Substitutions in a minibinder against a Streptomyces ASCH domain-containing protein

Target, an ASCH domain-containing protein from Streptomyces: MPELAPAVRGLTVKQPWPWALLQPGGKNIENRTWPIPPALLGATVLLHAGQKVDRDALSDPRITALPDVPDLDDFVTGAIVAYGRLAECHEEKGGCCAPWGDPTVLDPIFHWQIADLRAIEPIPYTGSLSLWHPRPDLDLSFLSHTLPKEEDSRVDEHRH

Starting binder: NLKMTKYLLAMKKDGKEFEIELTDKEYKELMKMSDSELKKWGAKRKGGKVNYKDIIEVDVIER

Folding the sequences together gives this model.
Amino acid sequence: MPELAPAVRGLTVKQPWPWALLQPGGKNIENRTWPIPPALLGATVLLHAGQKVDRDALSDPRITALPDVPDLDDFVTGAIVAYGRLAECHEEKGGCCAPWGDPTVLDPIFHWQIADLRAIEPIPYTGSLSLWHPRPDLDLSFLSHTLPKEEDSRVDEHRH
Amino acid sequence: NLKMTKYLLAMKKDGKEFEIELTDKEYKELMKMSDSELKKWGAKRKGGKVNYKDIIEVDVIER
């Protein structure tokens, strides 16, 4: 008898952007030309640092303004580096979410908010395009503590 | 025969994924390219059947 499990997907991002997503005060918007599928809002995402580095991004002022940017050879690549939740997605309008949200130039840009990102000890792993399905043999026990808790000042025994 | 690691240029257009198997030389070249350059390279390899401006995702992946 199948039980419904929370959706889990992988997302491959080129360095240095996954590094920036994990910095306090750093990157808070992931830019894509396609939206989070509505059925996956609220799903767990495994942040995967791809094999390829986005070399032009190493000169991006938003990256160079962050402290302690790794050298090209020191970035974690080809590995799952964090997990979080696909919390919100909207199409860019009026320059929203600057500076990390990119503006629309030719094609629509969607701003993704990944909430509750938690770094993990990197797990070497092959990525794919889009929101990919982790292989069934991946040990996901580290996710047992991923659910965010509401503030303690709101007491509601039933949370309905 | 030994099974060797393969590198692919993966591209996505209109919900469909296309892959191009890379030689070692091509892999080294493509690892230095921007996404825009990758899209143009991949479109040329498809012989004009894919307009590079229609590619919404591109990456070099290991298989």

All structures and binding outcomes here are a model's in silico predictions, not measurements.

The first mutant changed the binder's glutamate 17 to glutamine and lysine 46 to methionine. Glu17, in strand 2, lay against target Leu129, while Lys46, in helix 2, had no lasting target contact. The model suggested that the pair enhanced recognition of the target, and this mutant became the reference, the design on which later mutants were built and judged. Gln17 still lay against Leu129, and Met46 stayed off the target. A neutral amide may suit that leucine better than a charge, but the substitutions were not separated.

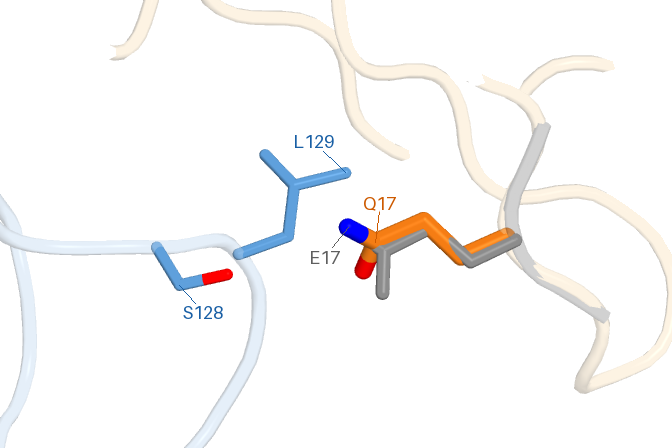
Glutamate 17 to glutamine near target Ser128 and Leu129, with the old side chain gray, the new one orange and target residues blue. Only one of the repeated predictions is pictured each time, with dashes for its possible hydrogen bonds; the text counts only contacts that most of the models share.

Threonine 23 to asparagine altered a binder loop residue with no steady hold on the target. Mutant and reference were predicted to bind about equally, and the reference was kept. Asn23 made no steady contact either, as might be expected of a swap between small polar residues away from the interface.

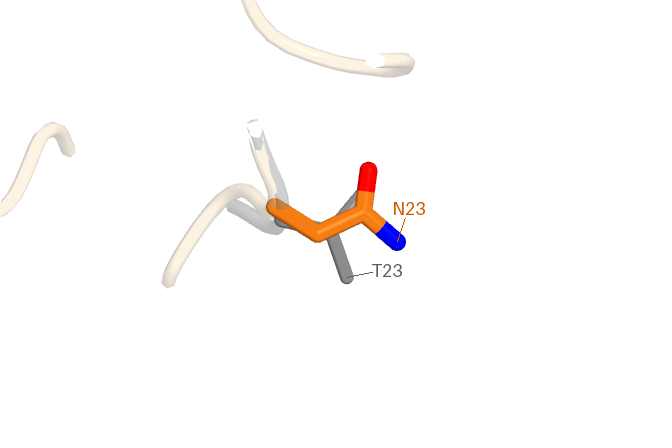
Threonine 23 to asparagine, with no target residue near enough to draw.

Glutamine 17 to glutamate was combined with aspartate 35 to valine. Gln17 rested on target Leu129, and Asp35, in helix 2, formed a salt bridge with target Lys14. Predicted binding was severely impaired, and the pair was dropped. The model could not place this mutant with confidence. Valine cannot pair with a lysine's charge, but the restored charge at position 17 may also have mattered.

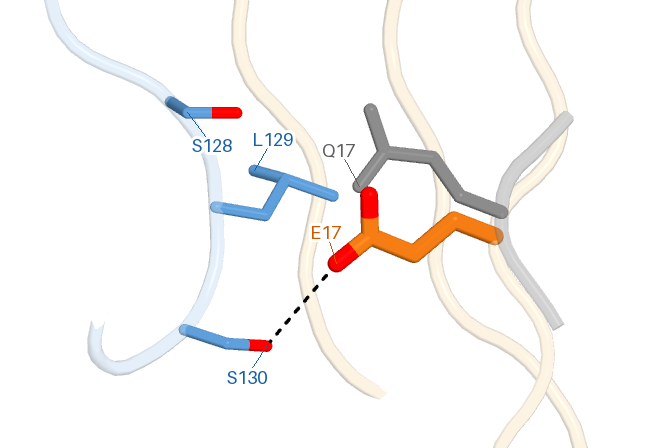
Glutamine 17 to glutamate beside target Ser128, Leu129 and Ser130.

Leucine 30 to tyrosine changed a helix 1 residue that only grazed target Lys52. The model classed this mutant as strongly affinity-reducing, and it was discarded. Tyr30 grazed Lys52 just as lightly, but binder Lys32 lost its contact with target Arg55. The larger ring may have disturbed the seating of helix 1.

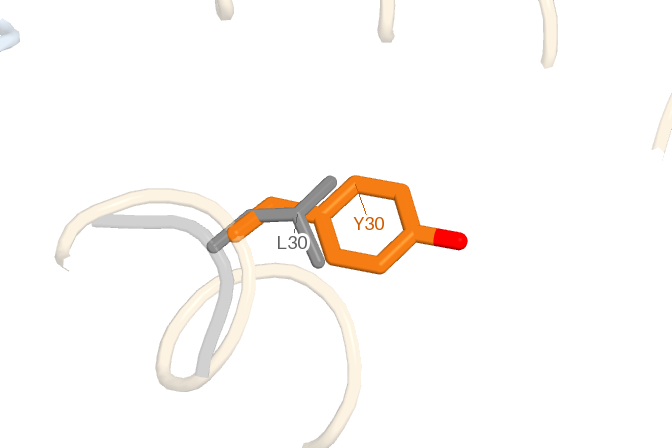
Leucine 30 to tyrosine, with no target residue within drawing range.

Aspartate 59 to glutamate lengthened a strand 3 residue that lay against target Lys14 and formed a salt bridge with it. The complex showed impaired binding in the prediction, so Asp59 stayed. Glu59 kept the bridge but leaned on target Thr12 and Leu129 instead, and binder Glu62 traded packing against target Thr126 for a backbone hydrogen bond. With the charge unchanged, the shorter acid probably fitted better.

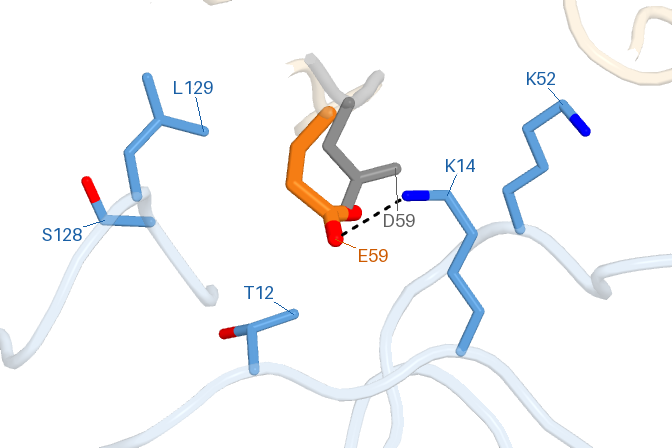
Aspartate 59 to glutamate among target Thr12, Lys14, Lys52, Ser128 and Leu129.

Glutamate 62 to arginine reversed a charge in strand 3, where Glu62 hydrogen-bonded to target Gln51 and touched target Thr126. The model suggested little effect on recognition, and the reference stood. Arg62 lay against Gln51 and made a backbone hydrogen bond with Thr126, while binder Gln17 gained a hydrogen bond to target Ser128. Both partners of position 62 are uncharged, which may explain why either charge served.

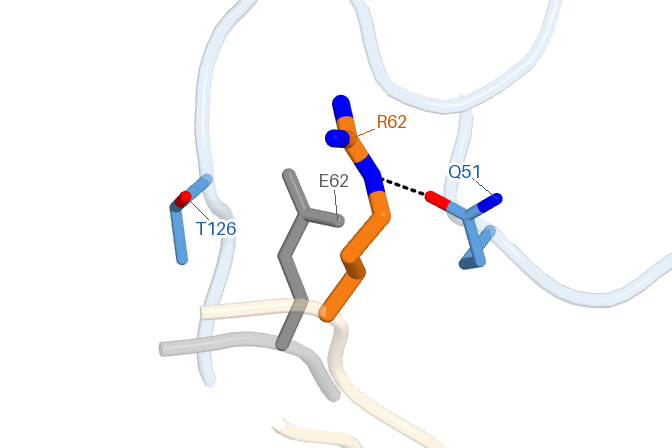
Glutamate 62 to arginine with target Gln51 and Thr126.

Glutamine 17 to glutamate was then paired with glutamate 62 to arginine, replacing the residue on target Leu129 and the one at target Gln51 and Thr126. This mutant was predicted to bind far more weakly than the reference and was set aside. Arg62 made the same contacts as it had alone, but Glu17 only brushed target Ser128, Leu129 and Ser130. Since Arg62 alone was tolerated, Glu17 was the likely cause, perhaps because its charge was poorly accommodated beside this uncharged loop.

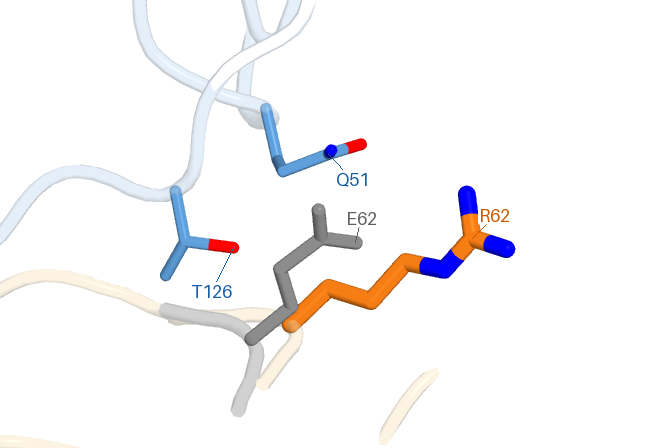
Glutamate 62 to arginine in the double mutant, beside target Gln51 and Thr126.

Lysine 32 to proline came with glutamate 57 to threonine. Lys32, in helix 1, rested against target Arg55. Glu57, in strand 3, formed a salt bridge with target Arg32, lay against target Trp34 and Leu129, and hydrogen-bonded to the side chain and backbone of target Ser130. Modelled binding was greatly impaired, and neither substitution was kept. No reliable pose emerged. Proline can distort a helix and threonine lacks glutamate's charge and reach, so either could have contributed.

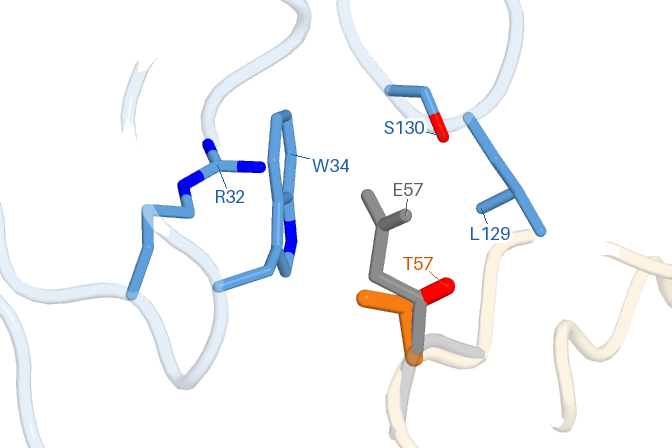
Glutamate 57 to threonine, overlaid on the reference pose, with target Arg32, Trp34, Leu129 and Ser130.

Aspartate 59 to glutamate was combined with valine 60 to histidine, both in strand 3. Asp59 paired with target Lys14, and Val60 lightly touched target Gln51 and Lys52. The prediction was strongly affinity-reducing, and the reference remained. The binder's position on the target became uncertain. Glu59 alone had cost less, so His60 probably added to the loss, perhaps by crowding the strand against the target's loop.

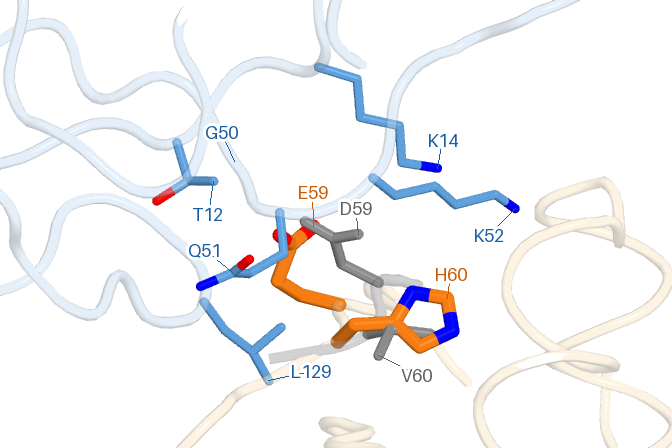
Aspartate 59 to glutamate and valine 60 to histidine near target Thr12, Lys14, Gly50, Gln51, Lys52 and Leu129.

Tyrosine 27 to isoleucine accompanied valine 58 to leucine. Tyr27, in helix 1, skimmed target Gln51, and Val58, in strand 3, made a backbone hydrogen bond with target Lys14. The complex showed much poorer predicted binding, and the pair was rejected. Ile27 had no steady target contact, while Leu58 kept the hydrogen bond. Binder Leu9 replaced Ala10 against target Leu129, and binder Lys12 and Glu57 lost hydrogen bonds to target Ser130. Either substitution may have altered the binder's internal packing and shifted its strands.

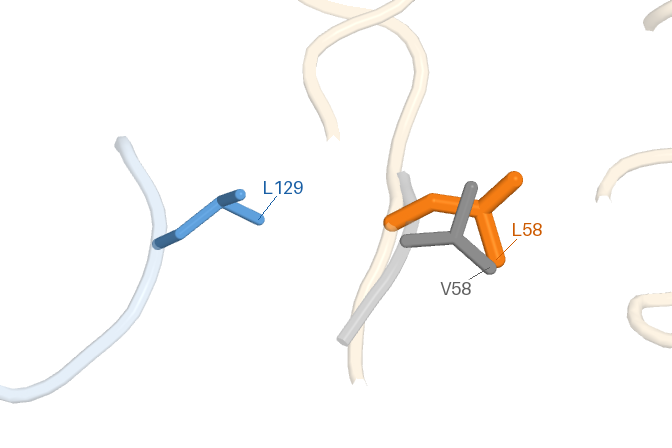
Valine 58 to leucine near target Leu129.

Glutamate 57 to threonine was next made alone, at the residue linking target Arg32, Trp34, Leu129 and Ser130. The model suggested that this severely hindered recognition, and Glu57 was retained. Again the binder found no dependable pose, so Pro32 had not been needed for a large loss. A short, neutral side chain presumably could not replace the salt bridge and its surrounding contacts.

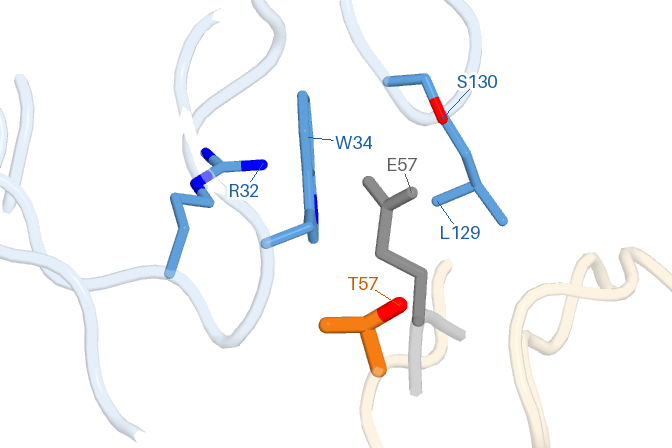
Glutamate 57 to threonine with target Arg32, Trp34, Leu129 and Ser130.

Glutamate 57 to aspartate shortened the same residue while keeping the charge that paired with target Arg32. The mutant was expected to bind much more weakly than the reference and was not kept. Asp57 held the salt bridge but lost target Trp34, Leu129 and Ser130, and binder Lys32 left target Arg55. Charge alone was apparently insufficient without glutamate's extra methylene to reach the other partners.

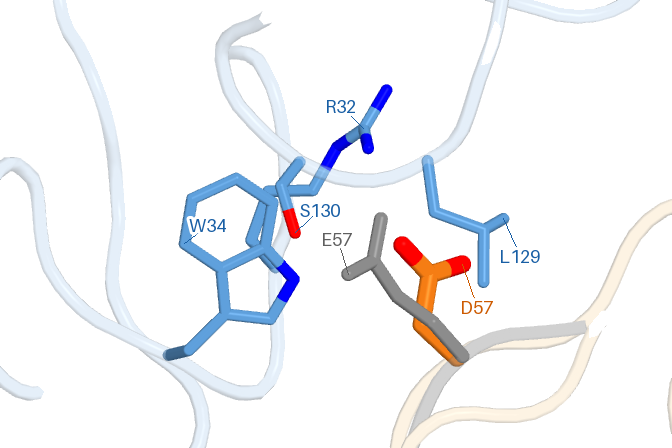
Glutamate 57 to aspartate with target Arg32, Trp34, Leu129 and Ser130.

Glutamine 17 to leucine was made with methionine 31 to histidine. Gln17 contacted target Leu129, and Met31, in helix 1, lay against target Gln51 and Lys52. Computed binding was heavily impaired, leaving the reference unchanged. Leu17 still touched Leu129, and His31 stayed against Lys52 and made hydrogen bonds involving the backbone at Gln51 and Lys52. However, binder Lys32 and Glu62 lost their packing on target Arg55 and Thr126. The new bonds may have come with a poorer overall fit, though neither substitution could be singled out.

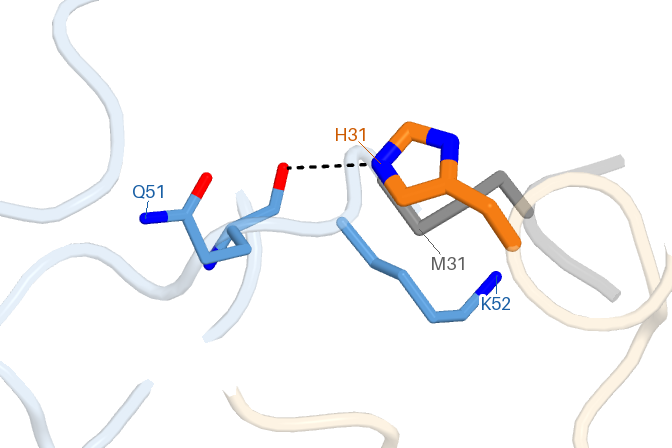
Methionine 31 to histidine beside target Gln51 and Lys52.

Isoleucine 56 to methionine changed a strand 3 residue in faint contact with target Thr33 and Trp34. The model classed it as roughly affinity-neutral, and Ile56 stayed. Met56 settled against Thr33 without a clear benefit, suggesting that this position had room for either hydrophobic shape.

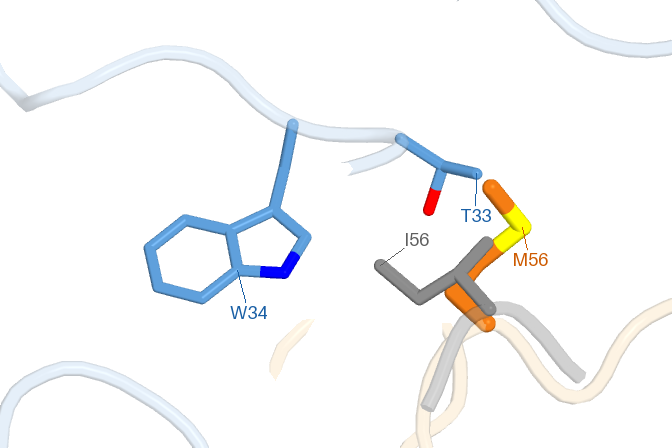
Isoleucine 56 to methionine beside target Thr33 and Trp34.

Tyrosine 27 to phenylalanine was paired with aspartate 35 to glutamine. Tyr27 just reached target Gln51, and Asp35 formed its salt bridge with target Lys14. Predicted binding of the complex fell sharply, and both were discarded. The model gave no trustworthy placement. As with Val35, losing the charge facing Lys14 was a plausible cause, but removal of the Tyr27 hydroxyl could not be excluded.

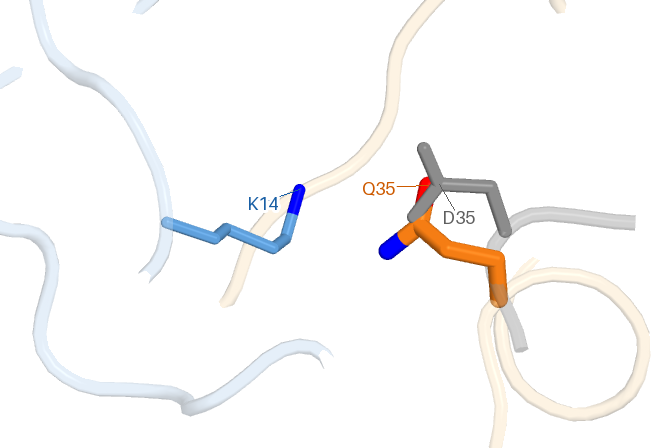
Aspartate 35 to glutamine near target Lys14.

Lysine 12 to leucine replaced a strand 1 residue that hydrogen-bonded to target Ser130. The model suggested enhanced recognition, and this mutant became the reference. Leu12 itself had no steady target contact. Instead, binder Leu9 took over from Ala10 and Gln17 against target Leu129, and binder Met11 settled on target Trp34 and Ser130. Binder Glu57 lost its bond to the Ser130 side chain but kept the backbone one. Strand 1 may have found a better hydrophobic fit, although a similar shift accompanied the loss with Ile27 and Leu58, so these contacts did not fully explain the gain.

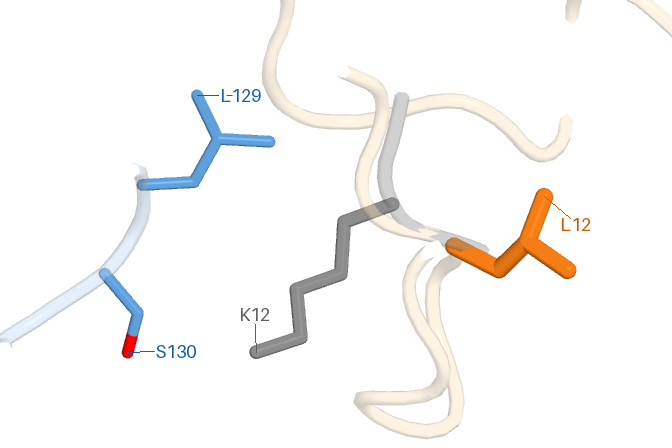
Lysine 12 to leucine near target Leu129 and Ser130.

Glutamate 57 to proline was made in this reference, where Glu57 paired with target Arg32, touched target Trp34 and Leu129, and hydrogen-bonded to Trp34 and the backbone of target Ser130. The mutant was predicted to bind far more weakly and was dropped. Pro57 merely brushed Leu129, binder Asp59 lost its salt bridge to target Lys14, and binder Met11 and Ile56 left Ser130 and Trp34, respectively. Besides removing the long acidic side chain, proline probably distorted strand 3.

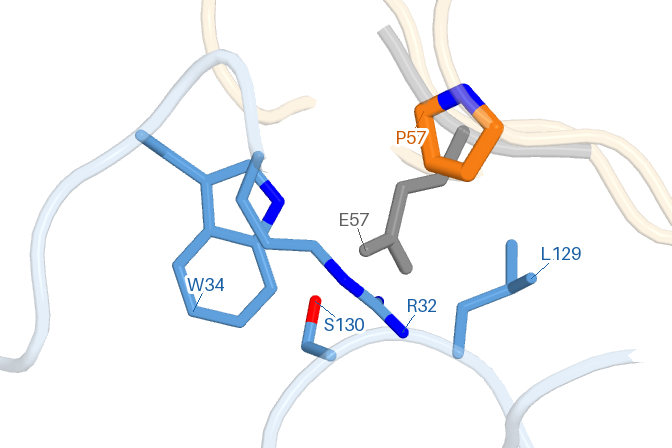
Glutamate 57 to proline with target Arg32, Trp34, Leu129 and Ser130.

The best design carried lysine 12 to leucine, glutamate 17 to glutamine and lysine 46 to methionine. It had a confidently modelled interface and was predicted to bind far better than the starting binder.

Final binder: NLKMTKYLLAMLKDGKQFEIELTDKEYKELMKMSDSELKKWGAKRMGGKVNYKDIIEVDVIER

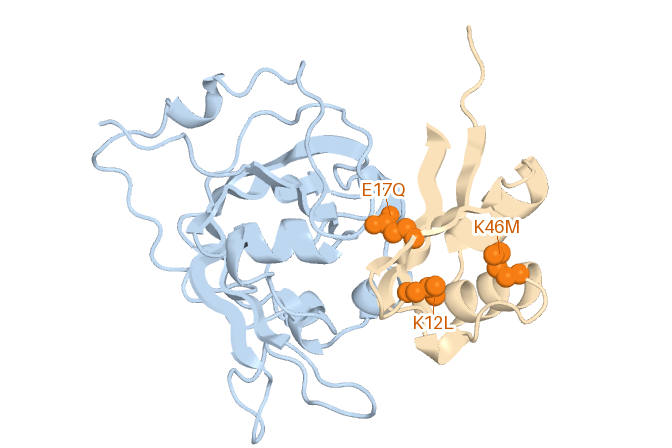
The final complex, with the target pale blue, the binder pale orange and the substituted side chains as orange spheres.

The predictions favored a binder anchored by strand 3. Position 57 needed glutamate, with the charge to pair with target Arg32 and the length to reach target Trp34, Leu129 and Ser130; threonine, aspartate and proline all fared badly. Target Lys14 was held by the binder's Val58 backbone and by Asp59 and Asp35. Aspartate was preferred to glutamate at 59, and both mutants lacking the acid at 35 did poorly, though each carried another substitution.

Around these anchors, the favored design set hydrophobic Leu9 and Met11 against target Leu129 and Trp34, and Met31, Leu38 and Val60 against target Lys52. The model preferred leucine to lysine at binder position 12 and, probably, glutamine to glutamate at 17, while tolerating the single substitutions tried at 23, 56 and 62. It argued against tyrosine at 30 and, less directly, histidine at 60, and against counting on a new hydrogen bond or a retained charge to make up for a poorer fit.